A cysteine, set in a helix among glutamates and an aspartate, was the most distinctive residue of this site on the target, a SiaC family regulatory phosphoprotein domain-containing protein from Pseudomonadota. The binder was a minibinder with two helices.

Target sequence, possibly one domain of the protein: MESLRLEPAKSTPLVDFNVSTRIFTIKGESYPENSFKFYEPILQWLDAFFEQVTDQDVTKLEISLPYINTSSSKCILMLLEKFEKAYQDGKSVVVNWYYDEENESEMECAQDFKEYVELEFNLIAEKGS

Starting binder: MSLRRAAFQLKRALNFLEYRIQQYREGGGEDPEEHLAQIREAREEFREALEEFEEALERELQQ

Predicted starting complex, target first:
Amino acid sequence: MESLRLEPAKSTPLVDFNVSTRIFTIKGESYPENSFKFYEPILQWLDAFFEQVTDQDVTKLEISLPYINTSSSKCILMLLEKFEKAYQDGKSVVVNWYYDEENESEMECAQDFKEYVELEFNLIAEKGS
Amino acid sequence: MSLRRAAFQLKRALNFLEYRIQQYREGGGEDPEEHLAQIREAREEFREALEEFEEALERELQQ
């Protein structure tokens, strides 16, 4: 299947799901007017990808979301649930969530998402850049 | 939405409201109308999340 790439915009993050490297990146702020419209093709792509995966290569989800509105948060949770289901089905997945260590809200958001799933979920503190 | 999901989103909305209140307090009184508008927006998001939680709870009680 083809890799998924959506360029970053003012209100939507970069999405770069590379099937060759198995590095799936979501980076940037997310506050689109219609979060479902933005995220639906991403969620559908993930469904198709996990239906086809038969190997044990690790799929790495790399997330940096310094700000997300409530509707985007719902979509990110749906995305993480797809990774969690893949994990429960025996597939190799890991989430690396990057957050600004000086931003308490960003840190708490990352911690909350980590607690929602059982898959390997690494919280990576970064110095504000 | 499931009850677990609705509870998660309610927590996110409350945390964001607390964040906006903290920004207002740390702003030293500068531009209070903008900060208060941000608090009102976060409050509305919290109210909506609470409504969704109550609907999910009602569905659980009906099964």

All structures and binding effects here were computed, and none was observed in an experiment. Each mutant of the binder was made from, and compared with, the parent sequence, meaning the best design up to that point.

R12K shortened a basic side chain in the binder's first helix, and E45S removed an acid from the second. The starting binder could not be placed reliably on the target, so neither original residue had assignable contacts. The mutant was predicted to bind worse. Its placement was also uncertain, leaving the result unexplained.

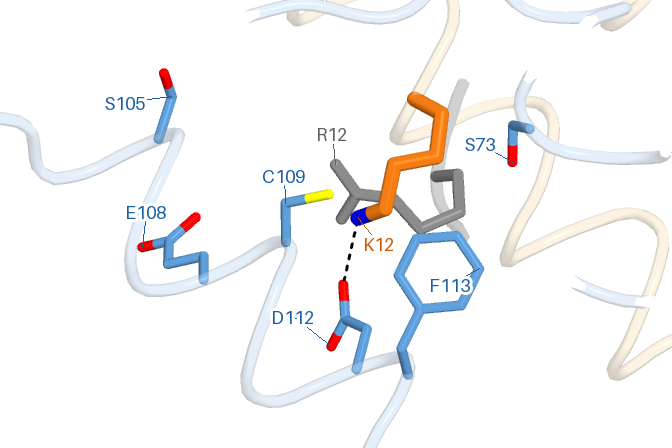
R12K with target S73, E108, C109 and D112, showing the old side chain in gray, the new one in orange and target residues in blue. These views use one predicted model apiece and draw its polar contacts as dashes; the text follows the consensus of the predictions, so the two can differ.

M1H and R4H put histidines at the binder's N-terminus and early in the first helix, while E45K reversed a charge in the second. None of the replaced residues had a known partner. Predicted binding was worse, and no dependable pose emerged to suggest why.

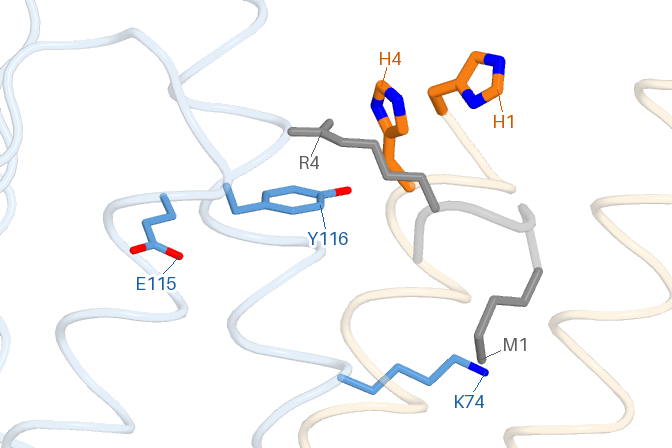
R4H and M1H with target K74, E115 and Y116.

F8Y and F16Y each added a hydroxyl to a first-helix ring whose contacts were undefined. This mutant was predicted to bind worse. Tyrosine is more polar than phenylalanine, but with the docking uncertain there was no telling what the hydroxyls faced.

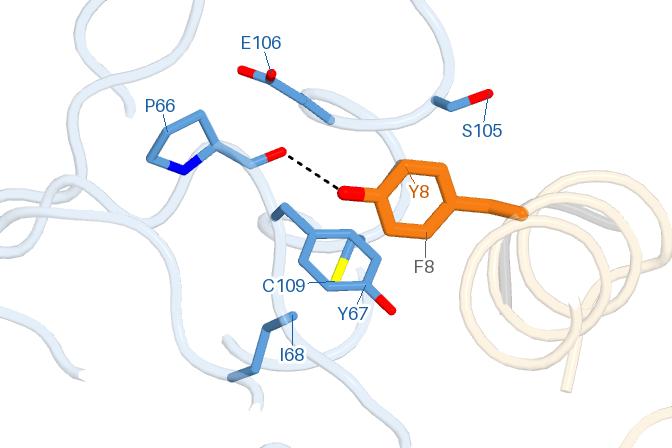
F8Y with target Y67, I68 and C109, the old binder overlaid on the new pose.

R4Y, F8M and F16Y traded a charge for a ring, traded a ring for a flexible chain and added a hydroxyl, all at first-helix positions without established contacts. The combination was predicted to bind worse, and the model gave no trustworthy interface to interpret.

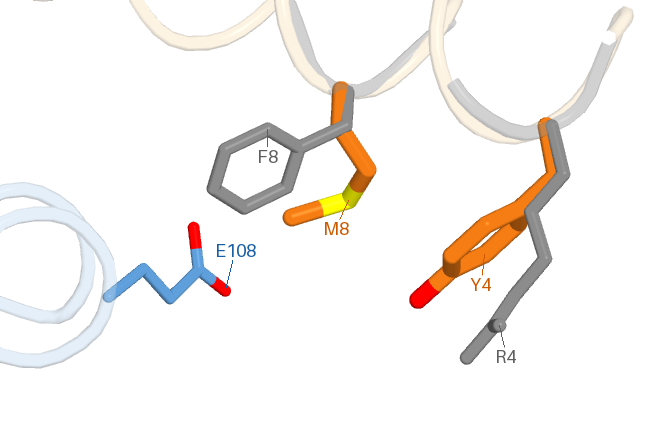
F8M and R4Y with target E108, the old binder overlaid on the new pose.

R4E reversed a charge in the first helix, and F8H put a smaller, polar ring one turn along. What the old residues touched was unknown. Binding was predicted to be worse, and the new side chains could not be located with confidence either.

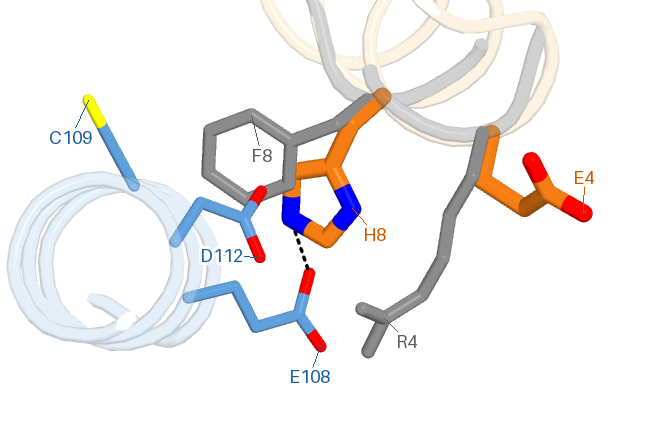
F8H and R4E with target E108, C109 and D112, the old binder overlaid on the new pose.

M1F and E45Y added rings to the N-terminus and second helix, while F8G removed one from the first helix. The original residues had no defined partners. The mutant was predicted to bind worse, so the starting binder remained the parent sequence. Glycine can destabilize a helix, but there was no reliable complex to support an explanation.

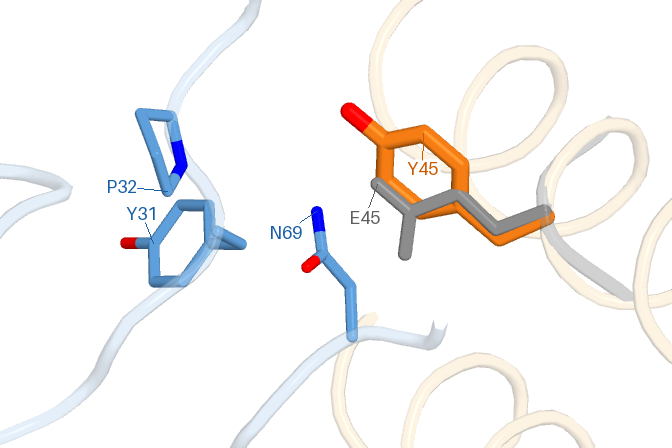
E45Y with target Y31, P32 and N69, the old binder overlaid on the new pose.

R5E reversed a charge in the first helix, and Q9F replaced a polar amide with an aromatic ring. Neither old residue had assignable contacts. This mutant was predicted to bind better and became the parent sequence. The binder now had a defined pose, with F9 against target T70, S73, K74 and L77. Binder E5 touched target Y116 but lay close to the like charge of target E81. Burial of the new ring against the leucine and the lysine's hydrocarbon stem seemed the likelier benefit, although the substitutions were not tested separately.

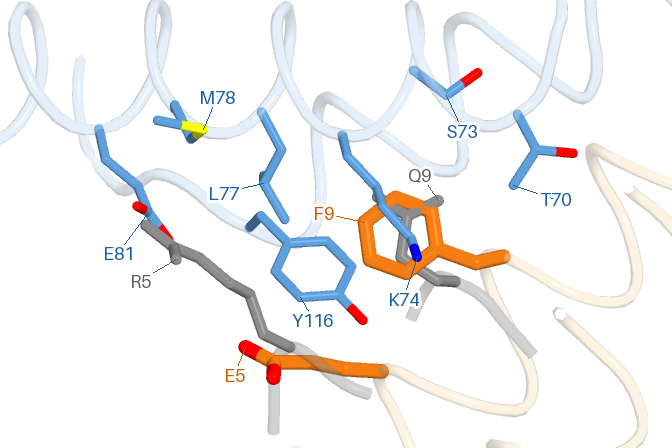
Q9F and R5E with target S73, K74, L77, E81 and Y116.

F8H, R12Y and F16W ran along one face of the first helix. In the parent sequence, F8 lay against target D112, F113 and Y116, and F16 against target Y31, I68 and N69. Binder R12 touched target S73 and C109 and formed a salt bridge with D112. Predicted binding was essentially unchanged, and the mutant was not kept. H8 hydrogen-bonded to target D112 but left F113, Y12 exchanged the salt bridge for contact with target I68, and W16 additionally reached target Y67. Binder E45 also met target T70 and S71. Gains and losses may have cancelled.

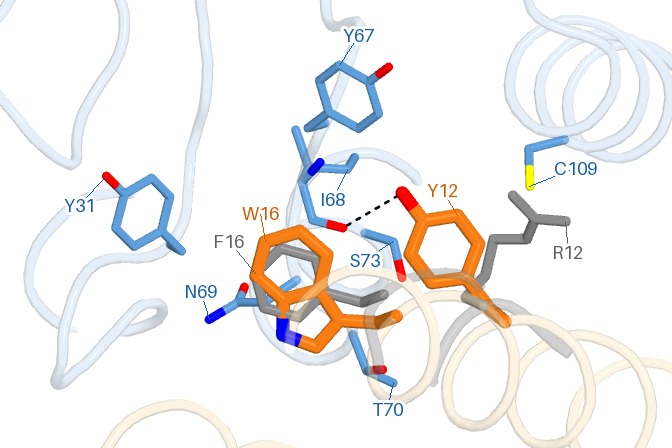
R12Y and F16W with target Y31, Y67, I68, S73 and C109.

R4H, A13T and Y19I also fell in the first helix. R4 had touched target Y116, A13 had rested on target T70 with a backbone hydrogen bond to it, and Y19 had hydrogen-bonded to target E29 while lying on Y67. The mutant was predicted to bind worse and no longer docked reliably. Crowding at position 13 or loss of the ring at 19 could have contributed.

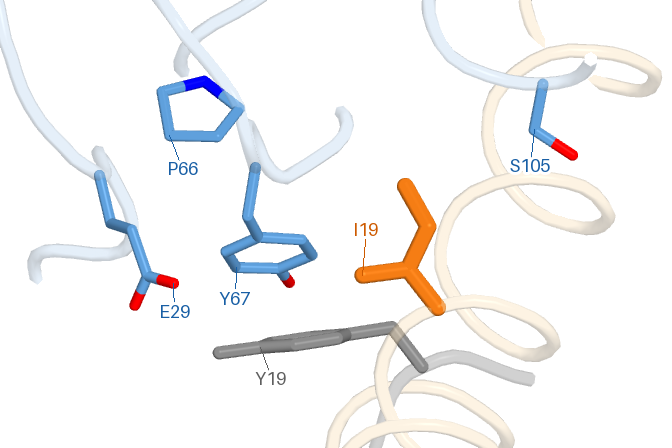
Y19I with target E29, P66, Y67 and S105.

E5K reversed the charge that sat against target Y116 and near E81, and Y19W enlarged the ring that met target E29 and Y67. P32R changed a second-helix residue with no lasting target contact. Together they were predicted to bind better and were carried forward. K5 formed a salt bridge with target E81 and touched L77 and Y116, while W19 gave up the hydrogen bond but spread across target E29, Y31 and Y67. Turning repulsion into attraction and covering more aromatic surface were both plausible reasons.

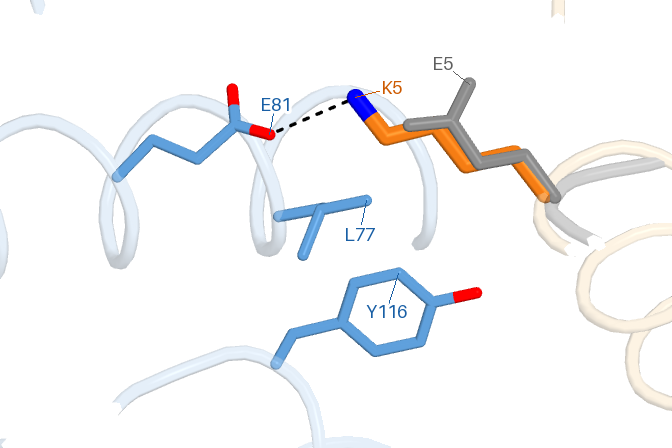
E5K with target L77, E81 and Y116.

A13G removed the methyl group that rested on target T70, and I39V trimmed a second-helix residue without a steady target partner. The mutant was predicted to bind better and became the parent sequence. G13 kept the backbone hydrogen bond to target T70 and lost the packing, while V39 made no stable contact. These contacts did not explain the gain.

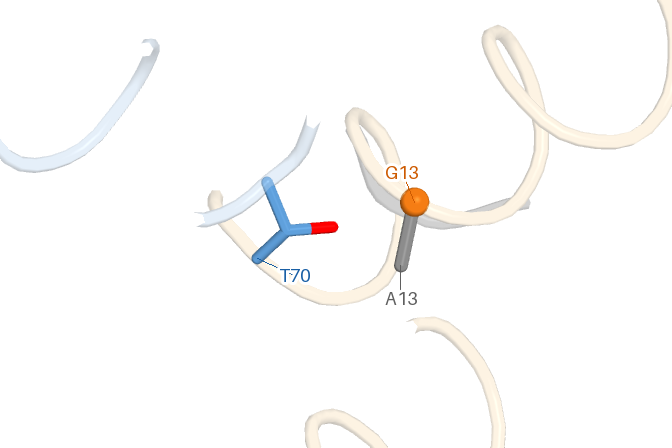
A13G with target T70.

F9G deleted the ring lying on target S73, K74 and L77, and N15G removed a side chain that only grazed target S105. In the second helix, E52K reversed the acid paired with target K74. This mutant was predicted to bind far worse, and its position on the target became uncertain. Lost packing, repulsion from the target lysine and a first helix loosened by extra glycines were all possible causes.

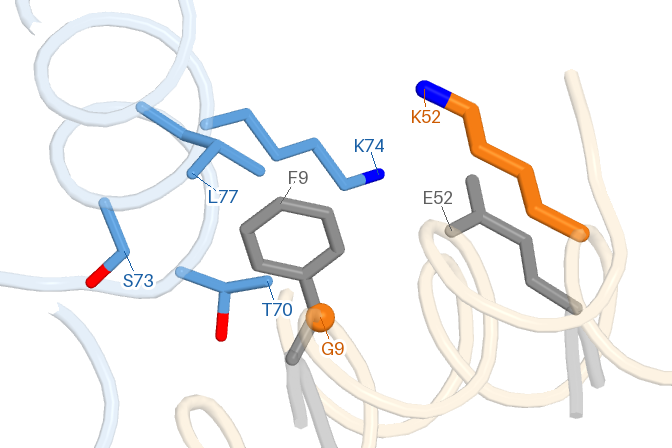
F9G and E52K with target T70, S73, K74 and L77.

K5R, F9Q and W19Y restored starting residues. K5 had engaged target L77, E81 and Y116, F9 had covered target S73, K74 and L77, and W19 had spanned target E29, Y31 and Y67. The prediction was for far worse binding. R5 kept the salt bridge but left target Y116, Q9 hydrogen-bonded to target S73 but left L77, and Y19 held only target Y67. Although binder F8 reached target L77, binder F16 and R20 lost target Y31, and binder G13 lost its hydrogen bond. Thinner packing along the helix probably outweighed the new polar contact.

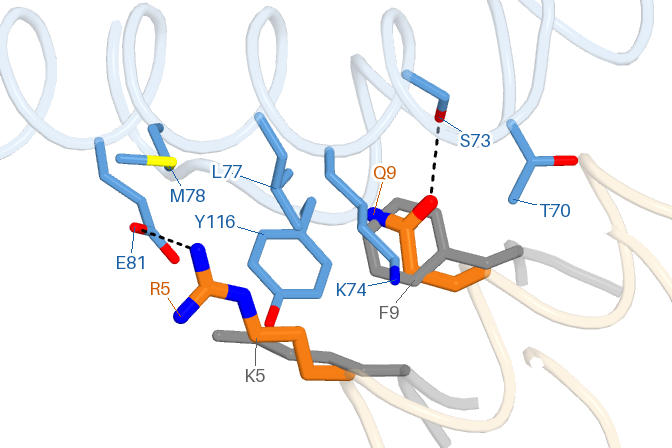
F9Q and K5R with target S73, K74, L77, E81 and Y116.

F9Y added a hydroxyl to the ring on target S73, K74 and L77. K11Y replaced a first-helix lysine paired with target D112, and F16M removed the ring against target Y31, I68 and N69. The mutant was predicted to bind far worse. No credible pose remained, so a poorly accommodated hydroxyl, a missing salt bridge and reduced aromatic packing could only be guessed at as causes.

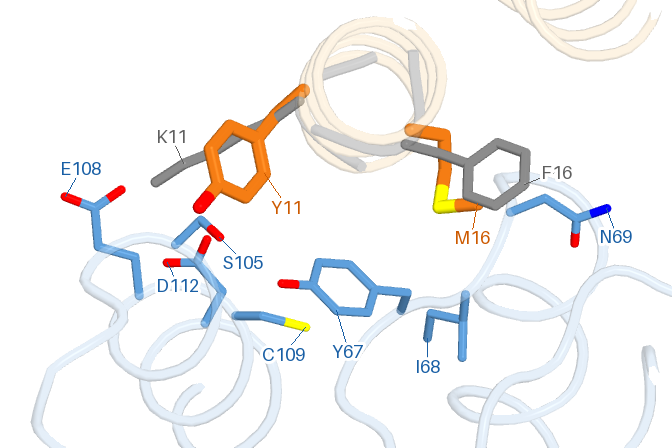
F16M and K11Y with target I68, N69, E108 and D112, the mutant overlaid on the earlier design's pose.

F9S, W19Y and R20A all shrank first-helix side chains. F9 had lain on target S73, K74 and L77, W19 on target E29, Y31 and Y67, and R20 on target Y31. Predicted binding was worse. S9 touched only target K74, Y19 only target Y67, and A20 nothing consistently. New contacts from binder F8 to target L77 and binder E45 to target T70 apparently did not make up for the surface left uncovered.

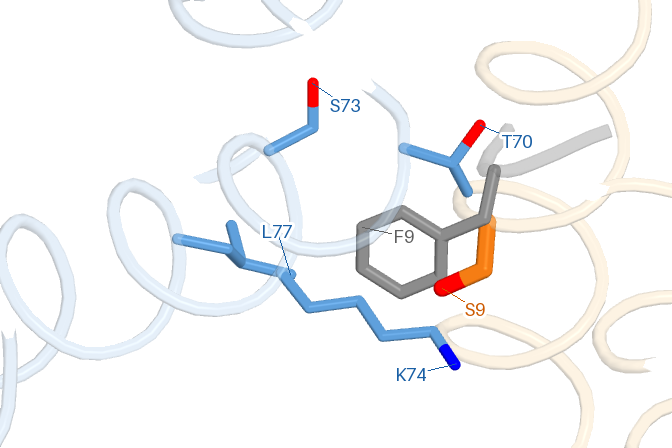
F9S with target T70, S73, K74 and L77.

K5N removed the charge paired with target E81, F9H put a polar ring in place of the one on target S73, K74 and L77, and R20V shortened the side chain on target Y31. This combination was predicted to bind far worse. N5 hydrogen-bonded to target Y116 and H9 to target S73, but neither reached L77. V20 lost its contact, and binder E41 came near the like charge of target E33. The hydrogen bonds seemed a poor exchange for a salt bridge and hydrophobic burial.

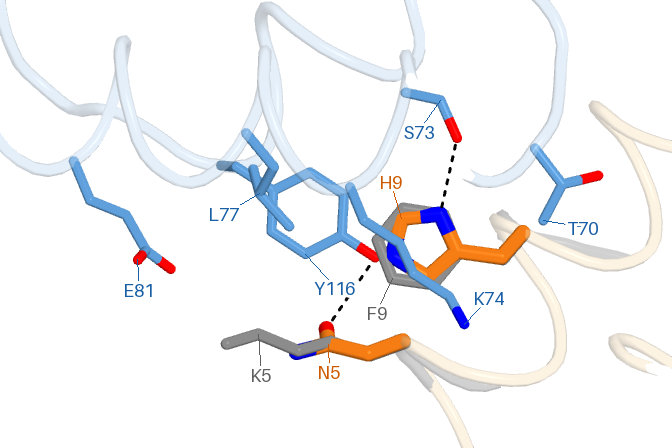
F9H and K5N with target S73, K74, L77, E81 and Y116.

F8L replaced the ring against target D112, F113 and Y116, and R12M neutralized the residue that touched target S73 and C109 and paired with D112. R43E reversed a second-helix charge with no regular target partner. The mutant was predicted to bind better and became the parent sequence. L8 kept the ring's partners, M12 traded the salt bridge for contact with target F113, and binder K5 gained a backbone hydrogen bond to target Y116. An uncharged, flexible chain may have suited the nonpolar surface of target C109 and F113, though no mutant isolated that effect.

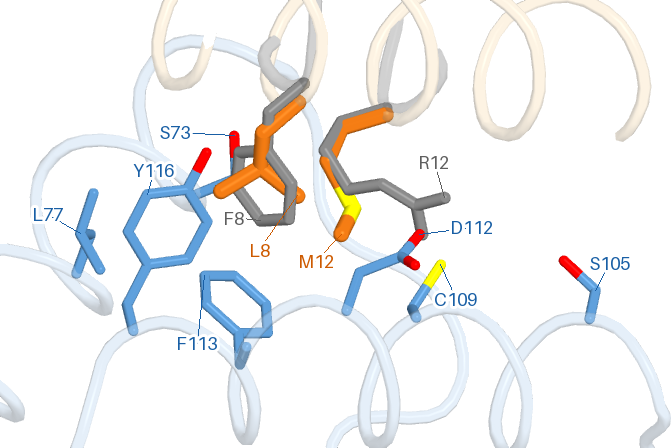
R12M and F8L with target S73, C109, D112, F113 and Y116.

N15V made a residue that brushed target S105 and C109 hydrophobic. Q22R in the first helix and E41K in the second put positive charges at positions lacking steady target contacts. Binding was predicted to be better, and all three substitutions were kept. V15 settled against target C109, R22 hydrogen-bonded to target Y67, and K41 formed a salt bridge with target E33. Together these apparently outweighed the loss of the backbone hydrogen bond between binder G13 and target T70.

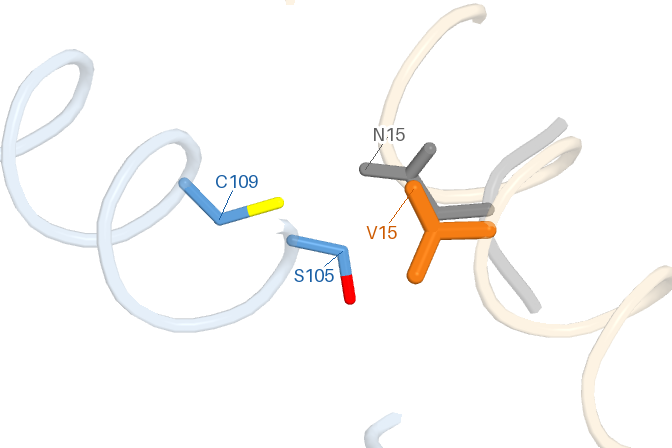
N15V with target S105 and C109.

F9L put an aliphatic side chain where the ring met target S73, K74 and L77. K11I removed the lysine that by then bridged target E108 and D112, and R20Y replaced the arginine on target Y31. The mutant was predicted to bind far worse and could not be placed with confidence. Leucine may have fitted less well than the flat ring, or the lost salt bridges may have mattered more.

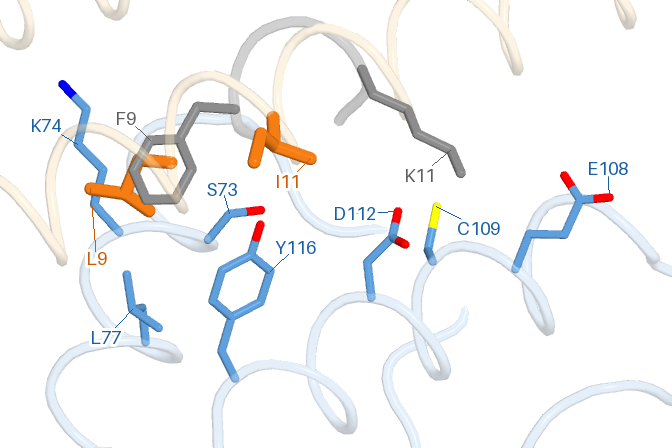
F9L and K11I with target S73, K74, L77, E108 and D112.

The best design was the parent sequence established by N15V, Q22R and E41K. Relative to the start it also carried R5K, F8L, Q9F, R12M, A13G, Y19W, P32R, I39V and R43E. It was predicted to bind far better than the starting binder, with a confidently modelled interface.

Final binder: MSLRKAALFLKMGLVFLEWRIRQYREGGGEDREEHLAQVRKAEEEFREALEEFEEALERELQQ

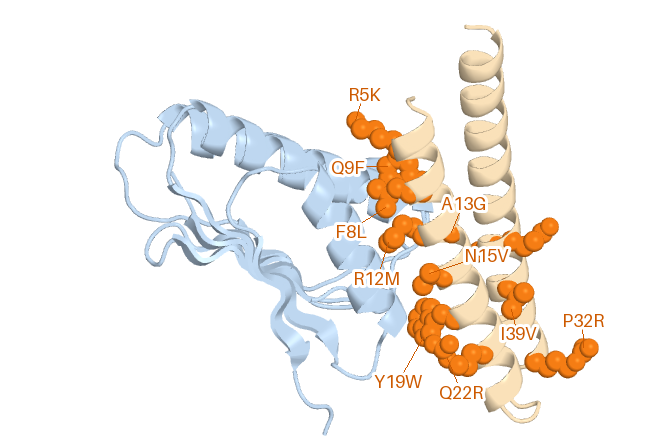
The whole final complex, with the target in pale blue, the binder in pale orange and side chains that differ from the start as orange spheres.

The predictions favored a hydrophobic stripe along the binder's first helix. Phenylalanine at position 9 covered target S73, K74 and L77, and every mutant that replaced it was predicted to bind worse, though each carried other substitutions too. Nonpolar binder residues L8, M12 and V15 suited the surface around target C109, F113 and Y116. Large rings at binder positions 16 and 19, supported by R20 and R22, met the target loops bearing Y31 and Y67.

Around that stripe, the models favored complementary charges: binder K5 with target E81, binder K11 with target E108 and D112, binder K41 with target E33, and binder E52 with target K74. Binder R4 added hydrogen bonds to target E115 and Y116, as did binder E45 to target N69 and T70. The predictions argued against small or polar residues at position 9, smaller side chains at 19 and 20, loss of the lysines at 5 and 11, and like charges facing each other across the interface.